# Antibody Fv variants against ApaG

The target was protein ApaG from Shewanella pealeana.

Target sequence: MNQLAASVSVDVQTAYIETQSSPDEDKYLFSYTITISNLSNEAITLKSRHWCITDADGRKSEVHGTGVVGETPTIKPNSSYEYTSGTVLETPLGVMEGSYTMVDSDGNEFEAPISAFRLSIPGLLH

Starting Fv, with heavy (HC) and light (LC) chains each numbered sequentially: VH: QVQLVQSGAEVKKPGASVKVSCKASGYALIQDLIHWVRQAPGQGLEWMGYIDYSGGNDKYHQNFKDRVTMTRDTSISTAYMELSRLRSDDTAVYYCARHFFIDDGSIPAAYWGQGTTVTVSS VL: DIVMSQSPSSLSASVGDRVTITCKSSQSLYEWSNGNYYLAWYQQKPGKSPKLLIYWASQRESGVPDRFSGSGSGTDFTLTISSLQPEDFATYYCQQYGVWLTFGQGTKLEIK

In silico complex, binder last:
């Protein structure tokens, strides 16, 4: 693992958005709020994201894109950046994981991994 | 169905302030962005800014930055836009619009409030 | 800010006509993750809120008639109405939604 990547912490909080979901049409909307913390002593800039999304039927989707939520933020040392987005699953349970492509203060790219996190409707723990 | 219902028409004098509300119904306001867009008589749509769910990541267009305040009360699913130091050219219909992101990508605003007419005259 | 420029500012046409409205952005609206563009078209009738017609430059919103189509790439986009109906006389706006929101100045479509 890149040494600078080890200094990037990614925390995720999720929620099921019942009022904007349509279970009868197999549409389950989940929100996720991500806090990206820069624990290093240099500024880093988020350039792109990569998501791998797996539903309860094992169906996988991949997403690549510039920035996050319309931004390519620069995160100062010992600071964080927080954003909220969402995803629509065809099942009431799924998993998201991925990475950010970051740029350090010298202009070198590195990958910051995003550990898998679960998306599920309430009460679907087992 | 998602609905955005705005407060009623306002008549104001130059120098006053106006606060327009936008209440969401049919869902809890959790992860949405609420954008404010205005339209002067006979003119086009002008984006003013947005406020996020937390209120911490608001964004104001440079033309309004010094005069606009956007707030949200999640307990009643309501967003607010306050414009101060009103001028006659602030006469317009003010719209709220719901926006959000899917897979960190922007989704177009499909849900709009009915609009609030603000008239600024001496 | 991304500047959106529409042409023409107004247009007179008859029922059954084919019309074309163009929109140009000051920078590319491309989203490489899905190969689409952050470009939407809205219809607005007097006294009403804008109605979403087209997103991702060419995708019709649910319930929008087939006579409405969008096309374009990069910075240049077009809305086409293939056979005008009486209910299509309105003002049309292009909009970018990739870096916040900005609108074109609008195109007023009037009955001839």
């Amino acid at each position: 693992m890149n040494q600078l990547a080890a200094s990037v912490s990614v925390d995720v909080q999720t929620a099921y958005i019942e009022t904007q979901s349509s279970p009868d049409e197999d549409k389950y909307l989940f929100s996720y709020t991500i806090t990206i913390s820069n624990l290093s002593n240099e500024a880093i800039t988020l350039k792109s994201r990569h998501w791998c999304i797996t539903d309860a039927d094992g169906r996988k989707s991949e997403v690549h894109g510039t920035g996050v939520v319309g931004e390519t933020p620069t995160i100062k040392p010992n600071s964080s950046y927080e954003y909220t987005s969402g995803t629509v699953l065809e099942t009431p349970l799924g998993v998201m994981e991925g990475s950010y492509t970051m740029v350090d203060s010298d202009g070198n790219e590195f990958e910051a991994p995003i550990s898998a996190f679960r998306l599920s409707i309430p009460g679907l723990l087992h | 169905q998602v609905q955005l219902v705005q407060s009623g028409a306002e008549v104001k004098k130059p120098g006053a302030s106006v606060k327009v509300s936008c209440k969401a119904s049919g869902y809890a306001l959790i992860q949405d962005l609420i954008h404010w867009v205005r339209q002067a008589p006979g003119q086009g749509l002008e984006w003013m800014g947005y406020i996020d769910y937390s209120g911490g990541n608001d964004k104001y267009h440079q033309n309004f930055k010094d005069r606009v305040t956007m707030t949200r009360d999640t307990s009643i699913s309501t967003a607010y836009m306050e414009l101060s130091r009103l001028r006659s050219d602030d006469t317009a219909v003010y719209y709220c619009a719901r926006h959000f992101f899917i897979d960190d990508g922007s989704i177009p605003a499909a849900y709009w409030g009915q609009g609030t007419t603000v008239t600024v005259s001496s | 800010d991304i500047v959106m420029s529409q042409s023409p500012s107004s247009l007179s046409a008859s029922v059954g006509d084919r019309v074309t409205i163009t929109c140009k952005s000051s920078q590319s609206l491309y989203e490489w993750s899905n190969g689409n563009y952050y470009l939407a078209w809205y219809q607005q009738k007097p006294g009403k809120s804008p109605k979403l017609l087209i997103y991702w430059a060419s995708q019709r919103e649910s319930g929008v008639p087939d006579r409405f189509s969008g096309s374009g790439s990069g910075t240049d986009f077009t809305l086409t109405i293939s056979s005008l109906q009486p209910e299509d006389f309105a003002t049309y706006y292009c909009q970018q939604y990739g870096v916040w929101l900005t609108f074109g100045q609008g195109t007023k479509l009037e009955i001839k």

All structures and binding outcomes here were predicted by computation, and none was measured.

## Step 1. LC Trp32 to Thr

This mutation made no real difference to the prediction and was not kept. The indole had rested against target His64 and Gly65, whereas threonine hydrogen-bonded to target Thr66, apparently an even trade.

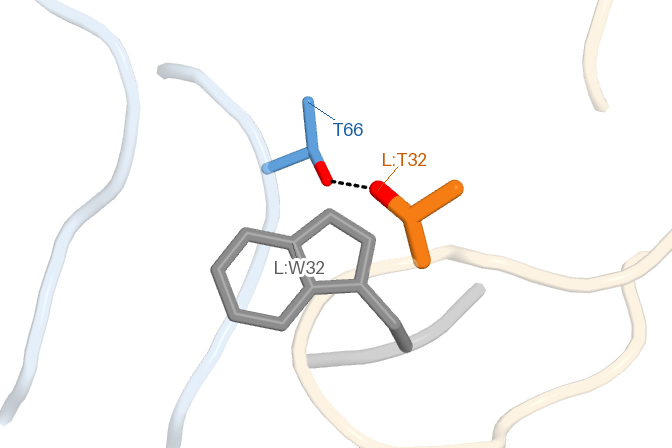
LC Trp32 to Thr near target Thr66, with the old side chain in gray (overlaid on the new pose), the new one in orange and the target in blue. In every panel, a dashed line is a polar contact in that particular model; the description keeps to bonds found in a majority of the models.

## Step 2. HC Gly105 to Trp

Tryptophan came out ahead in the prediction and entered the parent sequence. Glycine, in CDR-H3, had only grazed target Arg49, while the indole lay across Arg49, Val63, His64 and Gly65. A broad ring probably helped by covering strand surface that glycine could not reach.

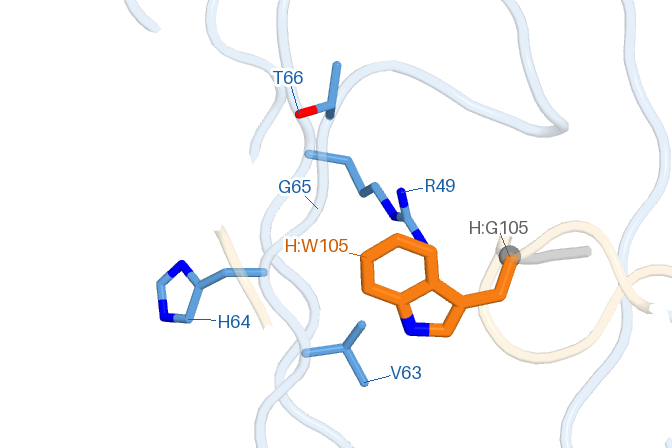
HC Gly105 to Trp beside target Arg49 and Val63 through Thr66.

## Step 3. HC Tyr53 to Ser, Asp104 to Phe and Trp105 to Phe; LC Glu31 to Thr

This set scored far below the parent sequence and was dropped. No reliable pose emerged, so the new contacts were unknown. HC Asp104 had hydrogen-bonded to target Tyr32, Trp51, Tyr83 and Ser85 and formed a salt bridge with Arg49. Phenylalanine cannot supply that network, a plausible cause, although no mutation was isolated.

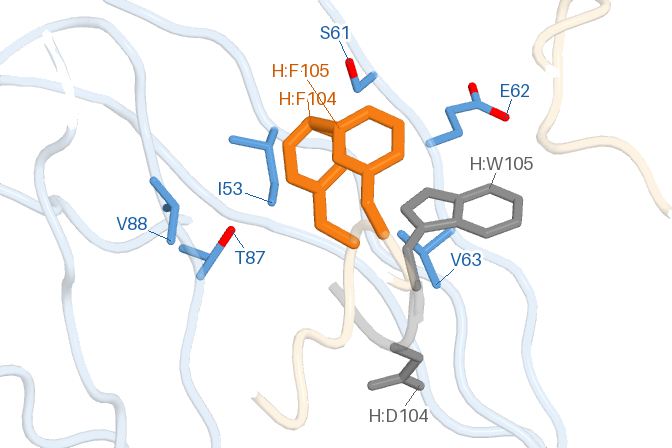
HC Asp104 to Phe and Trp105 to Phe near target Ile53, Val63 and Thr87, with the old binder overlaid on the new pose.

## Step 4. HC Ala28 to Ser

Serine scored level with the parent sequence, so alanine stayed. This CDR-H1 position went from having no consistent contact to brushing target Thr19 and Gln20, seemingly too lightly for the hydroxyl to matter.

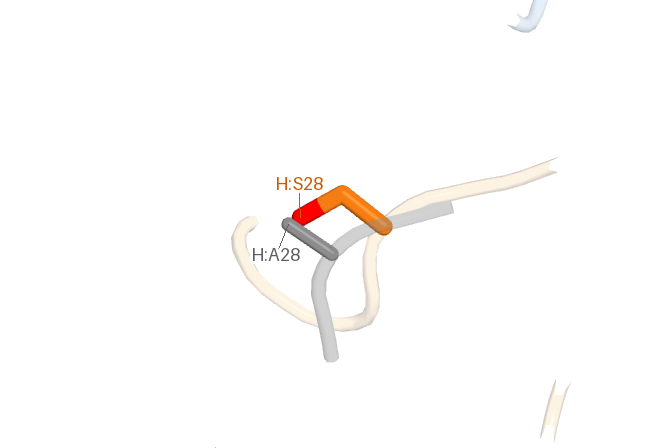
HC Ala28 to Ser, with no target residue near enough to draw.

## Step 5. HC Ser54 to Asn, Phe101 to Val, Asp104 to Leu and Trp105 to Tyr

The predicted effect was strongly negative, and the set was discarded. The binder could not be placed with confidence. The replaced CDR-H3 residues had engaged target Arg49, Val69 and Ser85, among others. As in step 3, a hydrophobic residue at HC 104 was a suspect, but the other mutations may have contributed.

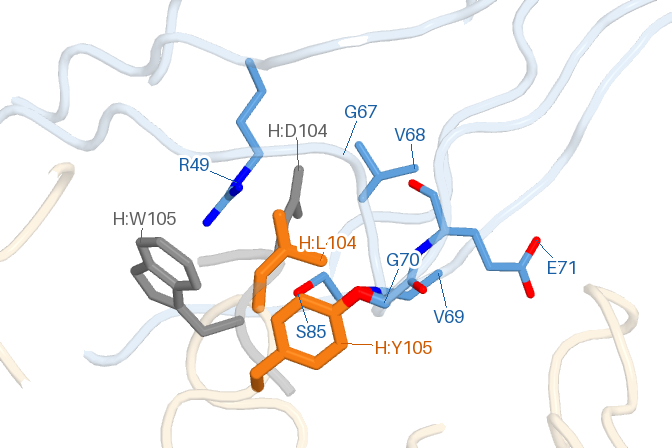
HC Asp104 to Leu and Trp105 to Tyr near target Arg49, Val68, Val69 and Ser85.

## Step 6. HC Trp105 to Glu

Glutamate was expected to hurt binding and was not adopted. It formed a salt bridge with target Arg49 but gave up the ring's contact with Val63, His64 and Gly65. The charge pair was apparently worth less than the surface covered.

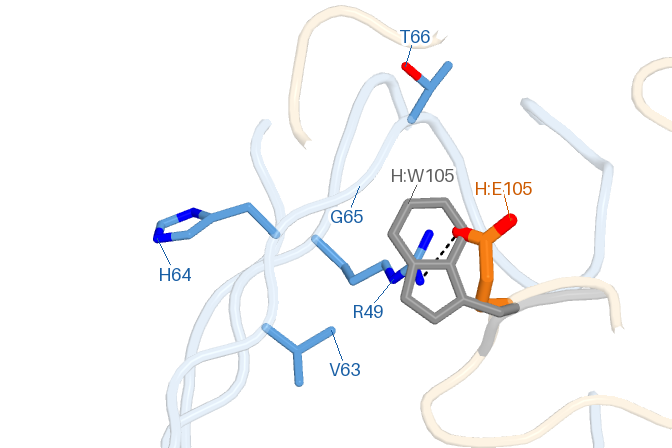
HC Trp105 to Glu beside target Arg49 and Val63 through Thr66.

## Step 7. HC Phe101 to Leu

Leucine left the prediction about where it was, and phenylalanine remained. It still touched target Val69 but lost the packing against Ser85 and the backbone hydrogen bonds to Ser85 and Gly86. New CDR-H1 contacts with target Ile17, Thr19 and Gln20 may have compensated.

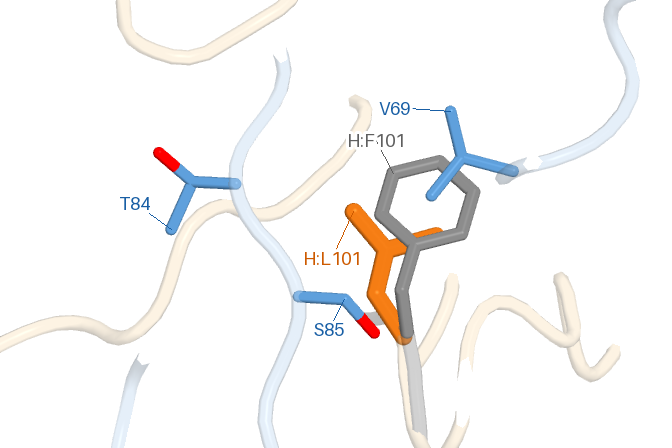
HC Phe101 to Leu among target Val69, Thr84 and Ser85.

## Step 8. HC Phe101 to His

This variant was expected to be a much weaker binder and was rejected. Phenylalanine had sat against target Val69 and Ser85, but histidine gave no trustworthy pose. Contacts could not explain the drop, and the leucine result argued against any need for the phenyl ring.

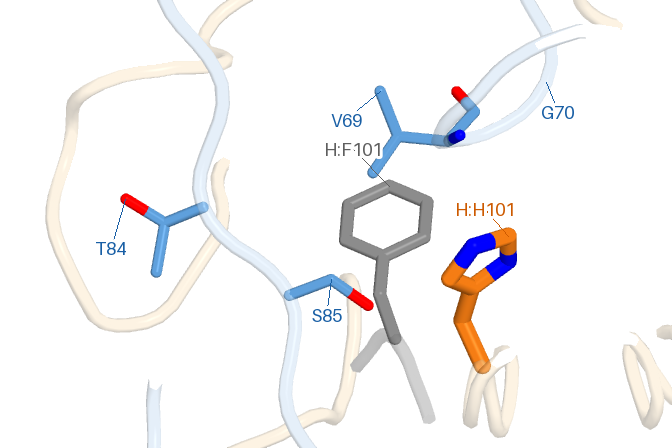
HC Phe101 to His with target Val69, Gly70, Thr84 and Ser85.

## Step 9. HC Tyr27 to Gln

Glutamine came out behind in the prediction, so tyrosine stayed. Tyrosine had only skimmed target Thr19 and Gln20, while the new residue touched Ile17 and hydrogen-bonded to Tyr16 and Thr19. Elsewhere, HC Asn57 and Arg98 lost hydrogen bonds to target Glu82 and Gln20, respectively, perhaps outweighing the local gain.

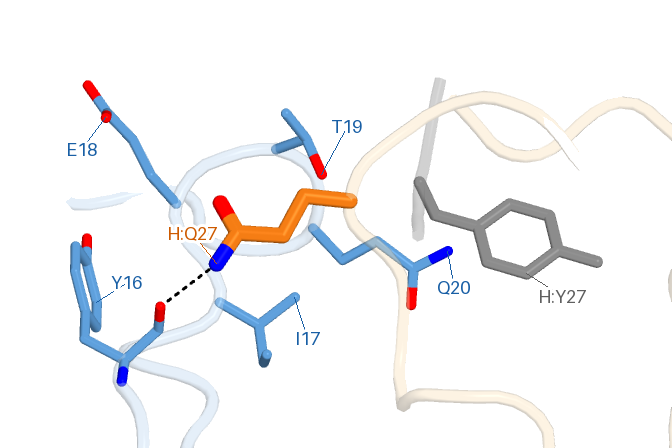
HC Tyr27 to Gln alongside target Tyr16 through Gln20.

## Step 10. HC Trp105 to Asp

Aspartate scored below the parent sequence and was set aside. Like glutamate, it exchanged broad packing for a salt bridge to target Arg49. LC Glu31 and Trp32 also lost their hydrogen bonds to target Thr66, which may have added to the cost.

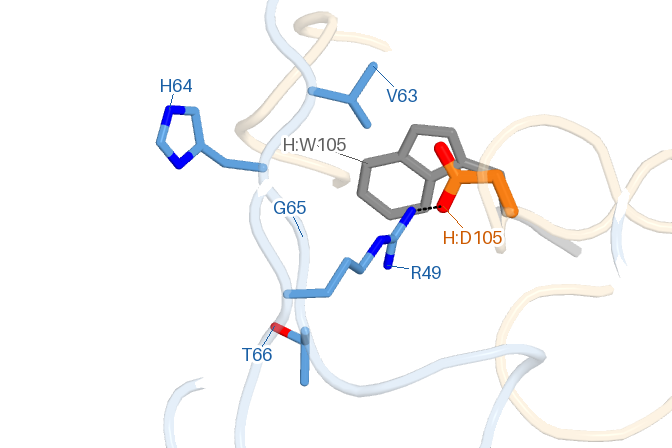
HC Trp105 to Asp beside target Arg49 and Val63 through Thr66.

## Step 11. HC Gln31 to Ile, Asp103 to Asn and Trp105 to Glu; LC Glu31 to Val

The predicted effect was neutral, and the parent sequence stood. HC Asn103 preserved aspartate's contacts with target Arg49, Val63, Gly86 and Thr87, suggesting that these did not require a charge. HC Ile31 still touched target Ile17 and Thr84 but lost Ser31, and LC Val31 made no lasting contact. HC Glu105 again paired with target Arg49. Since it had scored worse alone, the other mutations presumably offset it.

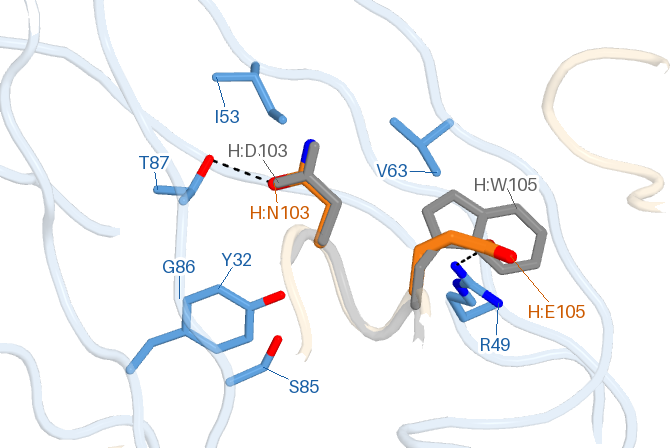
HC Asp103 to Asn and Trp105 to Glu near target Arg49, Val63, Gly86 and Thr87.

## Step 12. HC Gln31 to Ile and Leu33 to Arg; LC Gly98 to Asp and Trp100 to Tyr

This combination scored above the parent sequence and replaced it. In CDR-H1, Leu33 had made no stable contact, whereas arginine reached the target Val69 backbone and formed a salt bridge with Glu71. HC Ile31 gave up glutamine's hydrogen bond to target Ser31 and lay against Ser31, Thr84 and Ser85. Neither CDR-L3 position had engaged the target before; LC Asp98 now grazed target Gly70, and LC Tyr100 stayed uninvolved. The arginine was an appealing explanation, but it was never tested alone.

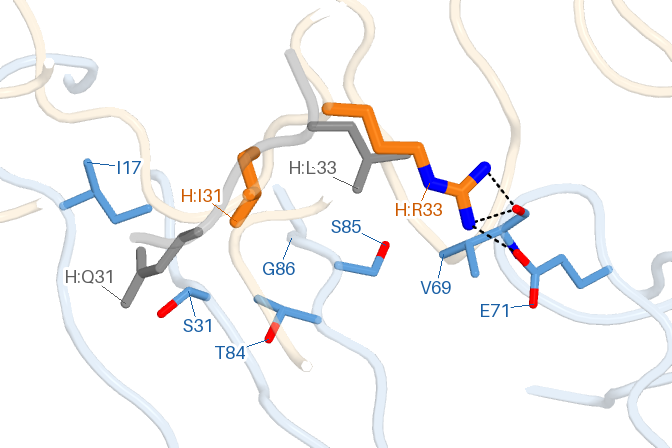
HC Gln31 to Ile and Leu33 to Arg with target Ser31, Val69, Glu71, Thr84 and Ser85.

## Step 13. HC Ile31 to Phe, Ser54 to His and Asp103 to His; LC Glu31 to Val

Together these were expected to weaken binding, and none was kept. The larger side chains added contacts: HC Phe31 with target Ile17, HC His54 with target Thr84, and HC His103 with target Ile53. However, LC Val31 lost glutamate's hydrogen bonds to target Thr66, and HC Asp104 lost some contact with target Tyr32. The extra packing may not have repaid those losses.

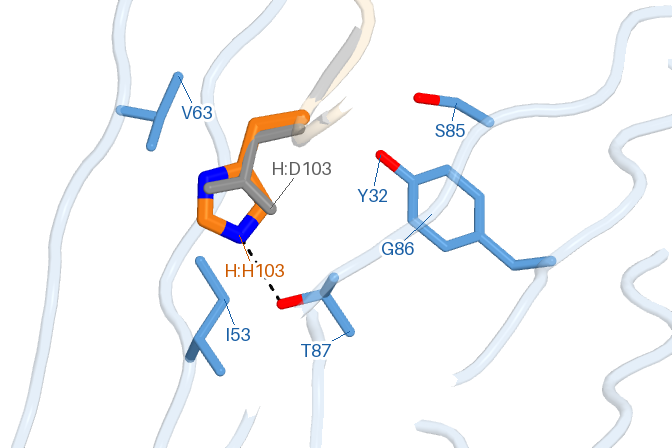
HC Asp103 to His among target Tyr32, Ile53, Val63 and Thr87.

## Step 14. HC Phe101 to Asn

Asparagine was expected to help and joined the parent sequence. It retained phenylalanine's contacts with target Val69, Ser85 and Gly86 and added a hydrogen bond to the Thr84 backbone. Nearby, HC Asp103 gained a backbone bond to target Ser85, although HC Asp104 lost its salt bridge to target Arg49. Given the histidine result, the small amide's geometry probably mattered more than polarity alone.

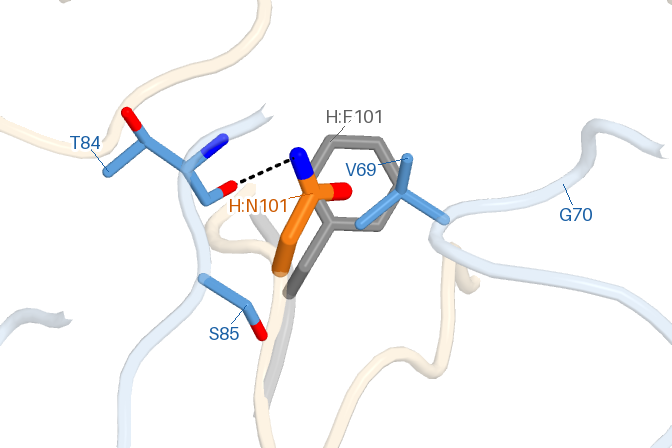
HC Phe101 to Asn with target Val69, Gly70, Thr84 and Ser85.

## Step 15. LC Val99 to Gly

Glycine came out slightly ahead in the prediction and was carried forward. Valine had made no persistent contact, and glycine only brushed target Gly70. Removing the side chain may have let CDR-L3 settle closer, but the contacts explained little.

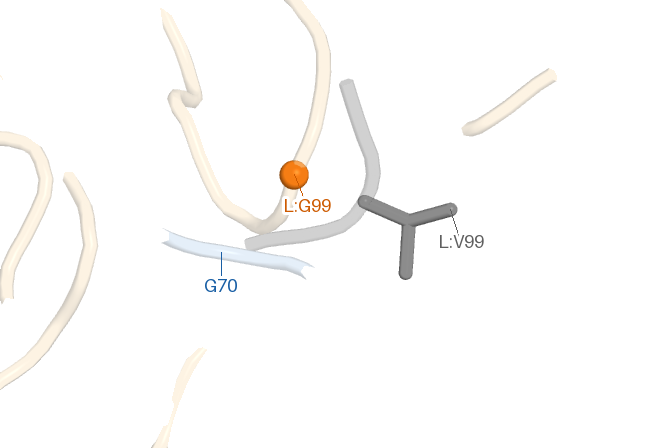
LC Val99 to Gly near target Gly70, with the old binder overlaid on the new pose.

## The best design and what ApaG favored

The step 15 variant was the best overall, scoring far above the start with a confidently predicted interface. It carried HC Ile31, Arg33, Asn101 and Trp105, with LC Asp98, Gly99 and Tyr100.

Final sequence: VH: QVQLVQSGAEVKKPGASVKVSCKASGYALIIDRIHWVRQAPGQGLEWMGYIDYSGGNDKYHQNFKDRVTMTRDTSISTAYMELSRLRSDDTAVYYCARHFNIDDWSIPAAYWGQGTTVTVSS VL: DIVMSQSPSSLSASVGDRVTITCKSSQSLYEWSNGNYYLAWYQQKPGKSPKLLIYWASQRESGVPDRFSGSGSGTDFTLTISSLQPEDFATYYCQQYDGYLTFGQGTKLEIK

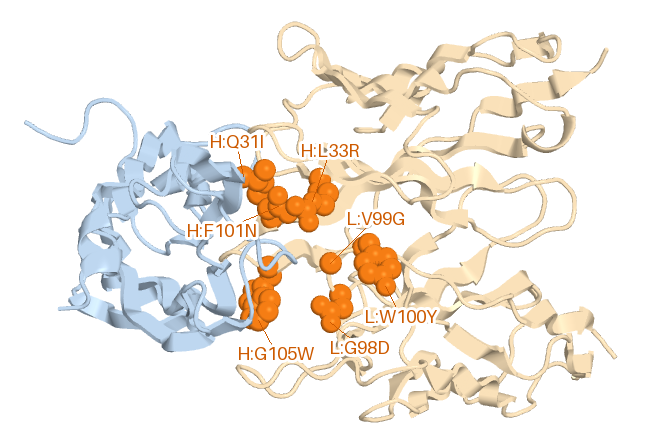
The final complex, with the target in pale blue, the binder in pale orange and side chains that differ from the start as orange spheres.

The predictions favored an interface centered on CDR-H3, with its backbone bonded to target Ser85 and Gly86 and HC Asp104 hydrogen-bonded to target Tyr32, Trp51 and Tyr83. They preferred a small amide at HC 101 and a broad aromatic ring at HC 105. Support was less direct for a hydrophobic residue at HC 31, arginine at HC 33 facing the target's Val69 to Glu71 loop, and a hydrogen-bonding residue at LC 31 facing target Thr66.

They disfavored histidine at HC 101, glutamine at HC 27 and a lone acidic substitution at HC 105. Hydrophobic replacements for HC Asp104 also looked worth avoiding, although these were only seen alongside other mutations.